# Side-chain changes in a minibinder against an SMI1/KNR4 family protein

The target is an SMI1/KNR4 family protein from *Micromonospora zamorensis*, possibly a single domain of it.

Target sequence: MPNDSVARLIELVPPPGGTRPALDWESVEAQLDRTLPDDYKELADVYGAGQFDRYVLVHIPDGSRDYVDLSNAIQQGRERLDYFAARGETLPYRPDELLQVATTDNGDSIYWAAPTGKEPNDWTIVVAGPRDFDEFPEYELGLADFLVEVLSGRLKVEAFPPIFRMNHLDQLCRRVSG

Starting binder sequence: MTKEELKERKSLEFKNFKEVMEFIEKNEELIKKYAPYAVILPAPGGKVMLKNYTKKEYLERKR

The two are predicted to dock like this:
Amino acid sequence: MPNDSVARLIELVPPPGGTRPALDWESVEAQLDRTLPDDYKELADVYGAGQFDRYVLVHIPDGSRDYVDLSNAIQQGRERLDYFAARGETLPYRPDELLQVATTDNGDSIYWAAPTGKEPNDWTIVVAGPRDFDEFPEYELGLADFLVEVLSGRLKVEAFPPIFRMNHLDQLCRRVSG
Amino acid sequence: MTKEELKERKSLEFKNFKEVMEFIEKNEELIKKYAPYAVILPAPGGKVMLKNYTKKEYLERKR
């Protein structure tokens, strides 16, 4: 059975048809030296690469496409956060505690907040704009629940477009060619 | 030169995040005038892109 959060996401946004090879999560987690949340691993296996609502790209392990790849996204997110921290910006967490897991088409970054001692399944979501670091709104949700709440319209994220409506589009979860 | 590039182009590619930020800082007045809705996006090959959205494009996440 899928995770309850992922089941709700599947009902809202049907995944692409066909079967996909399961990712080798043991190898991915060993290379990252981190355990990842269960809802994310299931979401990645179910959907593969693609954009929800042609807007939110969830990064997955994909070494063949660095733009899509999760470890590259985490590294680029870290570099951006280090850049701003070095310039005196106040961050809600250390740069190594924010793991970029998604990118929006407007250049916003979606991070897991993964402070020391917090279990991966309890990680929360932090959103940051591409050039505005005035606020880092945090949502007490896992990634799958965050997507459900945003795409259904129940959660309004100020950085996201105000005309966002819940729509089910067949291409939302298609693979992104870079 | 840079002014014309900003007026005519939707996006510019840079080697990394540091270089795009240096470009923005060096061209702050031109960016404010000709690319106020530009965003920074990842691009293939570990690069970054400065995509010069119009106000309408930025506020609308449409294709």

Nothing here has been tested at the bench: all structures and effects on binding are computed.

## Y53R+L59K

The starting binder is the first template, the best design so far on which changes are made. Its loop residue Tyr53 hydrogen-bonds to target Asp105 and rests against Asn106, while Leu59 in helix 3 only grazes target Pro161 and Pro162.

With Y53R+L59K, the variant is predicted to bind more tightly and becomes the template. Arg53 keeps a hydrogen bond to the Asp105 backbone, adds a salt bridge to its side chain and hydrogen-bonds to Asn106. Lys59 makes no lasting contact. The new charge pair is the likely benefit, although the changes are not separated.

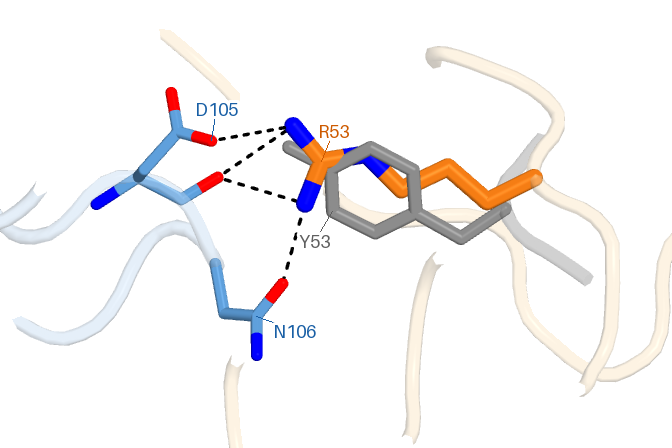
Y53R beside target Asp105 and Asn106, with the old side chain gray, the new one orange and target residues blue. Each close-up shows one of several predicted models, with close polar atoms joined by dashes; the text follows the consensus of the predictions, so the two can differ.

## I40H+R61I

Binder Ile40, in strand 2, lies against target Pro130 and Arg131, and loop residue Arg61 leans on target Tyr55. Replacing them with histidine and isoleucine is computed to be unfavorable, so the template stands.

His40 touches only Pro130, and binder Met21 also loses Arg131. Ile61 leaves Tyr55 for target Asp53, Pro161, Ile163 and Phe164. Poorer packing around Arg131 or the loss of a positive charge near Asp53 could be responsible.

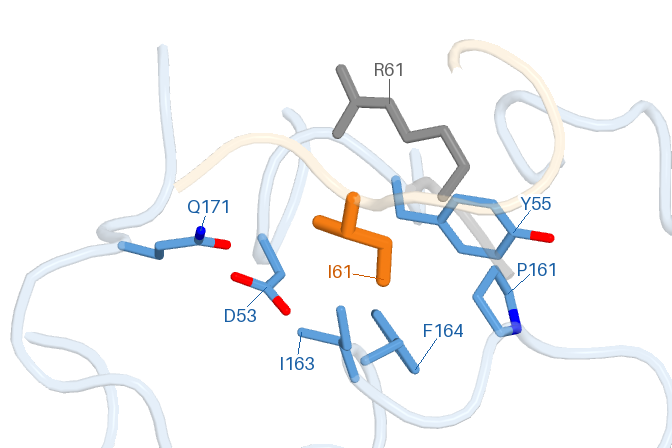
R61I with target Asp53, Tyr55, Pro161, Ile163, Phe164 and Gln171, the old binder overlaid on the new pose.

## F17W+G46R

Phe17, in binder helix 2, nestles among target Arg80, Tyr83, Phe84 and Pro130. The backbone of Gly46, in strand 3, hydrogen-bonds to target Asp66 and Gln76. F17W+G46R is expected to make little difference and is not kept.

Trp17 exchanges Phe84 for Glu79, while Arg46 gives up the backbone bonds and reaches target Asn72 and Gln75. Gains and losses may roughly cancel.

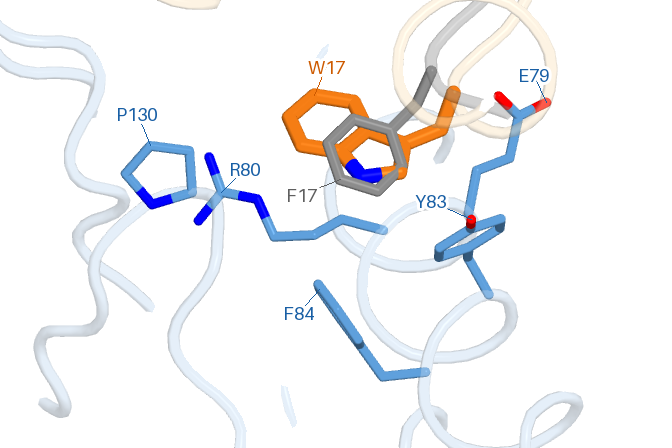
F17W among target Glu79, Arg80, Tyr83, Phe84 and Pro130.

## L41M

Leu41, in binder strand 2, sits against target Asp105. Substituting methionine is computed to be neutral, and the template is unchanged.

Met41 meets the same residue, suggesting that either flexible nonpolar side chain can fill this space. Binder Lys51 gains a salt bridge to Asp105, without a net benefit.

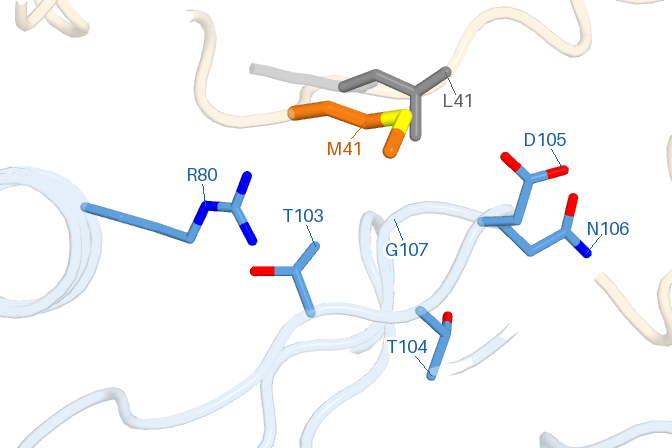
L41M with target Arg80 and the stretch from Thr103 to Gly107.

## E25Q+L41M

Here the replacement of Leu41, beside target Asp105, is combined with a change to helix 2 residue Glu25, which hydrogen-bonds to target Tyr83. The variant is predicted to bind about as tightly as the template and is set aside.

Gln25 only brushes Tyr83, and Met41 again contacts Asp105. Since L41M alone is neutral, the Glu25 hydrogen bond probably contributes little.

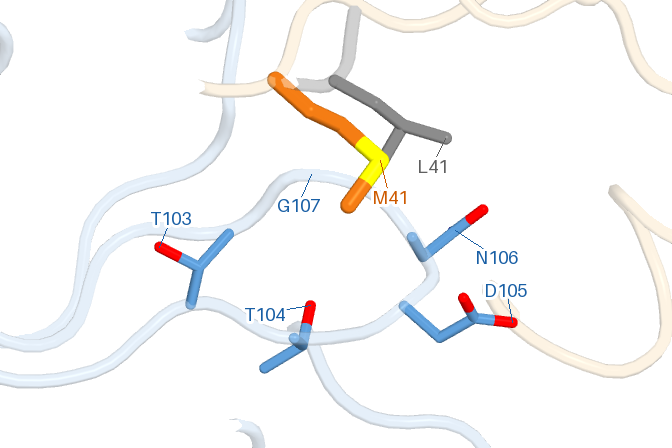
L41M alongside target Thr103, Thr104, Asp105, Asn106 and Gly107.

## F17I+R61Y

Binder Phe17 contacts target Arg80, Tyr83, Phe84 and Pro130, and Arg61 rests on target Tyr55. Changing them to isoleucine and tyrosine is expected to hurt, and neither change is retained.

Ile17 reaches only Glu79 and Arg80, losing the aromatic neighbors, whereas Tyr61 still touches Tyr55. A small branched side chain may underfill the site at 17, but the lost charge at 61 could also matter.

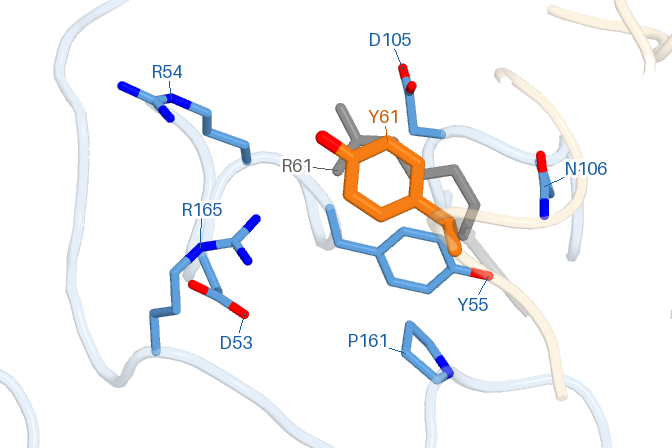
R61Y with target Asp53, Arg54, Tyr55, Asp105, Asn106, Pro161 and Arg165.

## R53E

This change reverses the charge of binder Arg53, which forms a salt bridge with target Asp105 and hydrogen bonds to its backbone and to Asn106. The variant is predicted to bind more weakly, so arginine stays.

Glu53 holds no steady contact with the target. Its carboxylate cannot donate those hydrogen bonds and is probably repelled by Asp105. As a lone change, it gives direct evidence that position 53 matters.

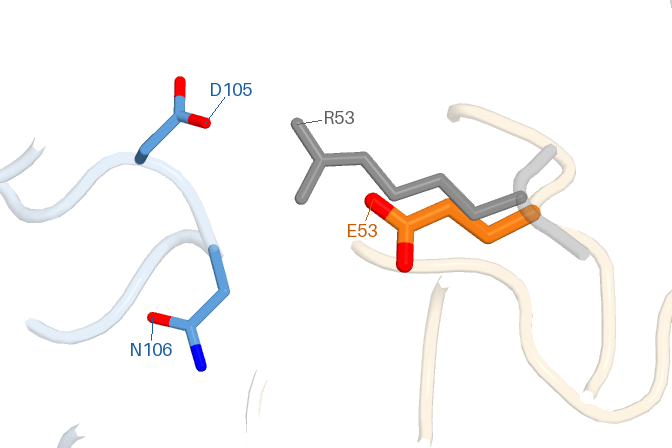
R53E near target Asp105 and Asn106.

## I40M

Binder Ile40, in contact with target Pro130 and Arg131, becomes methionine. The change is computed to be favorable, and this variant takes over as the template.

Met40 keeps the same partners, and binder Arg61 gains a contact with target Asp105. The contacts alone do not explain the improvement. A longer, unbranched side chain may fit better over the proline ring and the aliphatic part of Arg131, which histidine in the earlier variant does not reach.

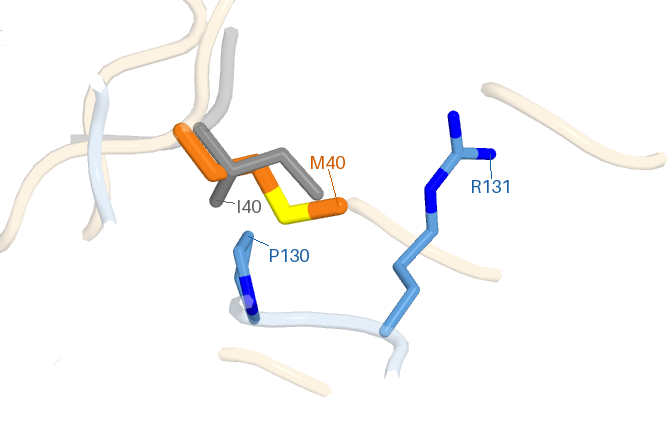
I40M against target Pro130 and Arg131.

## F17R+K62V

In this template, binder Phe17 lies among target Arg80, Tyr83 and Phe84, and loop residue Lys62 hydrogen-bonds to the backbone of target Ala159. F17R+K62V is computed to be strongly unfavorable and is discarded.

The binder can no longer be placed with confidence, so no new contacts can be assigned. A positive charge beside Arg80, where an aromatic ring used to sit, is a plausible cause, though the loss of Lys62 may contribute.

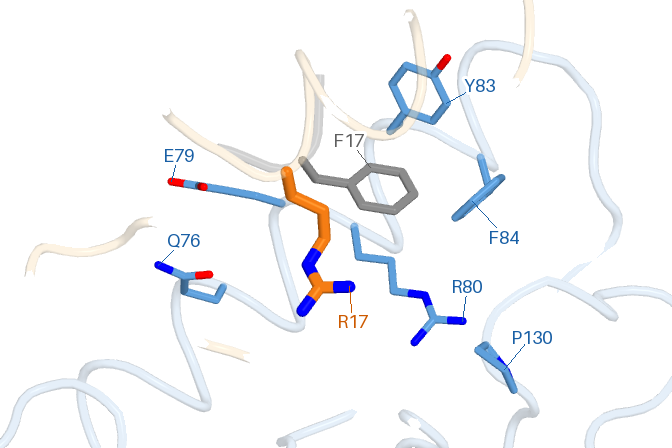
F17R with target Gln76, Glu79, Arg80, Tyr83, Phe84 and Pro130.

## V39S+L41F

In binder strand 2, Val39 lies against target Asn106 and Leu41 against Asp105. With serine and phenylalanine in their places, the variant is predicted to bind much more weakly, and the template remains.

Ser39 hydrogen-bonds to the Asn106 backbone, Phe41 spans Asp105 and Asn106, and binder Arg53 no longer lies snugly against Asp105. The rigid ring may crowd this target loop, or serine may sacrifice useful nonpolar packing.

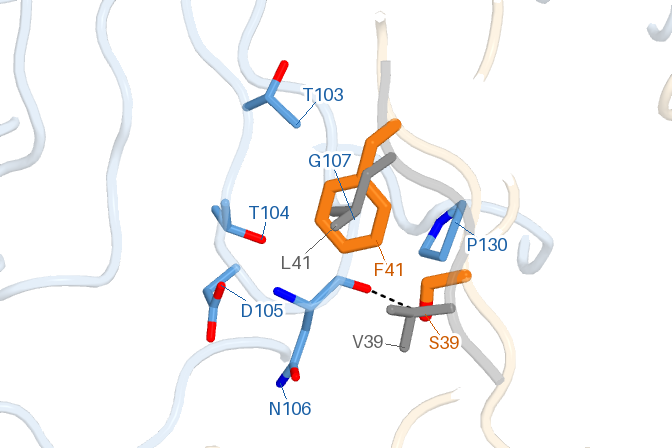
V39S+L41F with target Thr103 through Gly107 and Pro130.

## A38V+K55R

Neither Ala38, in binder strand 2, nor Lys55, in helix 3, has a steady target contact in the template. A38V+K55R is expected to help, and both changes are carried forward in a new template.

Val38 and Arg55 also lack steady contacts. Elsewhere, binder Tyr58 gains packing and a backbone hydrogen bond with target Asn106, and Arg61 meets target Pro161. The effect may be indirect, perhaps through the seating of helix 3, and cannot be assigned to either change.

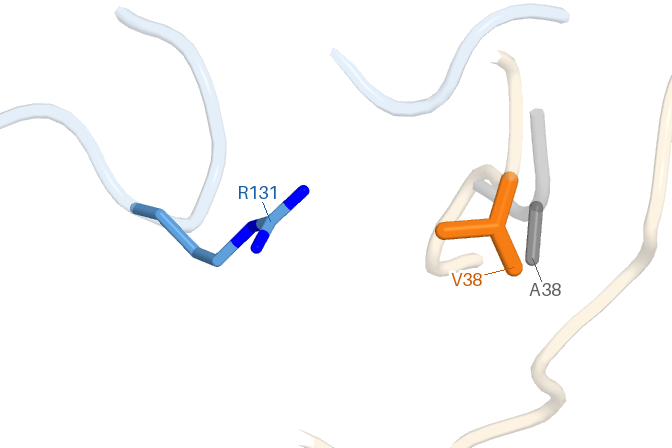
A38V with target Arg131.

## R53Y+R61Y

Binder Arg53 forms a salt bridge with target Asp105. Arg61 now forms one with target Asp53, hydrogen-bonds to its backbone and lies against Tyr55 and Pro161. Turning both arginines into tyrosines is expected to hurt considerably, so the template keeps them.

Tyr53 still hydrogen-bonds to Asp105 and Tyr61 still touches Tyr55 and Pro161, but both salt bridges vanish, as does the hydrogen bond from binder Tyr58 to target Asn106. Neutral rings seem to be poor substitutes for positive charges at these aspartates, although each position's share is unknown.

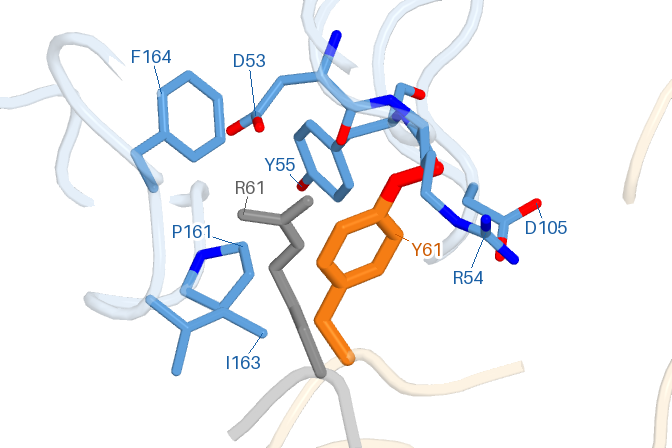
R61Y with target Asp53, Arg54, Tyr55, Asp105, Pro161, Ile163 and Phe164.

## K10L

Lys10 sits in a binder loop with no sustained target contact. Leucine here is computed to be neither favorable nor unfavorable and is not adopted. Leu10 also stays clear of the target, which probably explains the indifference.

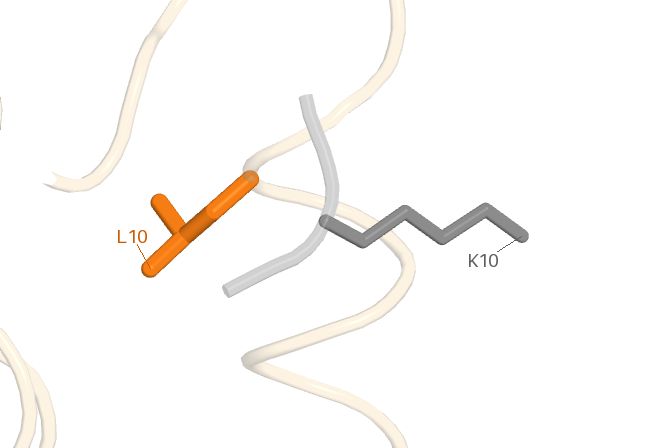
K10L, with the old binder overlaid on the new pose and no target residue near enough to draw.

## V39I+R63Y

Binder Val39 touches target Asn106, and the terminal Arg63 lies close to the like-charged target Arg54. Predicted binding is about the same with V39I+R63Y, and the template is retained.

Ile39 preserves the Asn106 contact, while Tyr63 removes the charge opposition and hydrogen-bonds to target Asp105. Any gain may be offset in strand 2, where binder Ala43 and Pro44 lose target Gln76 and Arg65, respectively.

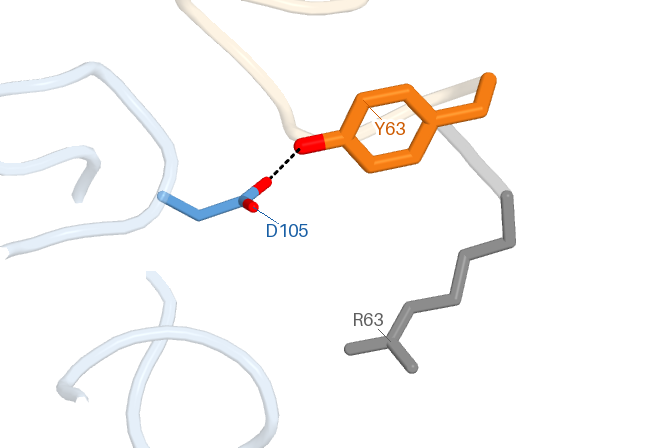
R63Y near target Asp105, with the old binder overlaid on the new pose.

## E29D

Glu29, in binder helix 2, has no regular partner on the target. Shortening it to aspartate is expected to have little effect, and the change is left out.

Asp29 keeps the charge and likewise makes no steady contact. Binder Gly45 and Gly46 gain backbone hydrogen bonds to target Asp66 while residues 42 to 44 lose contacts, apparently an even trade.

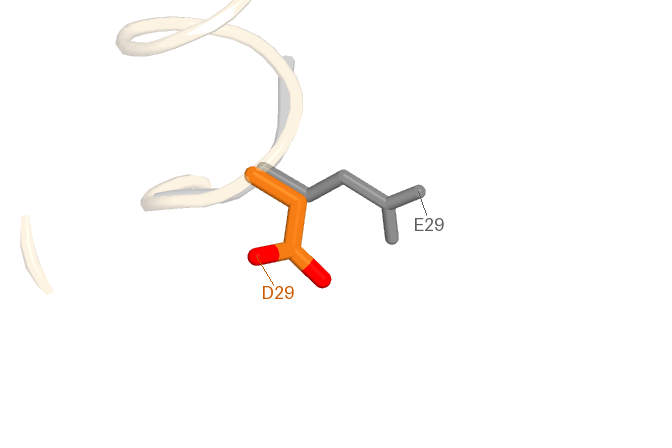
E29D, with no target residue close enough to draw.

## What the target wants from a binder

The best design carries A38V+I40M+Y53R+K55R+L59K. It has a confidently modelled interface and is predicted to bind much more tightly than the starting binder.

Final binder sequence: MTKEELKERKSLEFKNFKEVMEFIEKNEELIKKYAPYVVMLPAPGGKVMLKNRTRKEYKERKR

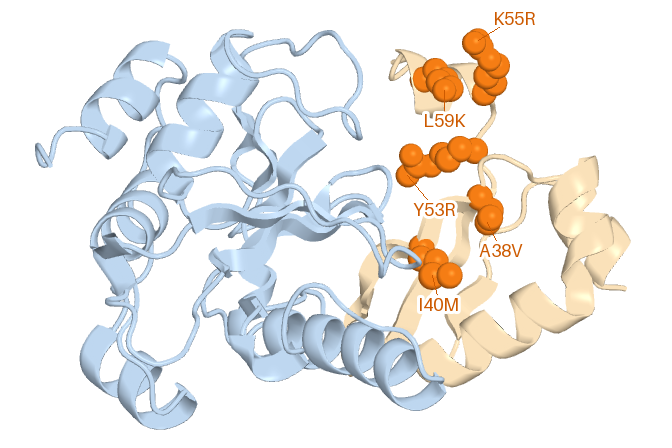
The final complex, with the target pale blue, the binder pale orange and side chains that differ from the start as orange spheres.

The predictions favor arginine at binder position 53, facing target Asp105, and at 61, facing target Asp53. Every variant that gives up either arginine is predicted to bind more weakly, though position 61 is never changed alone.

Between these charged sites and elsewhere on the interface, they favor nonpolar packing. Position 17 suits an aromatic ring against target Arg80 and Tyr83, and position 40 prefers methionine over target Pro130 and Arg131. Leucine or methionine serves at 41 beside target Asp105, and valine or apparently isoleucine at 39 beside Asn106. Val38 and Arg55 are favored as a pair despite lacking steady contacts, while the changes at 10, 25 and 29 matter little.

The clearest thing to avoid is a negative charge at 53. The predictions also count against isoleucine or arginine at 17, histidine at 40, and serine at 39 with phenylalanine at 41, although these warnings rest on paired changes.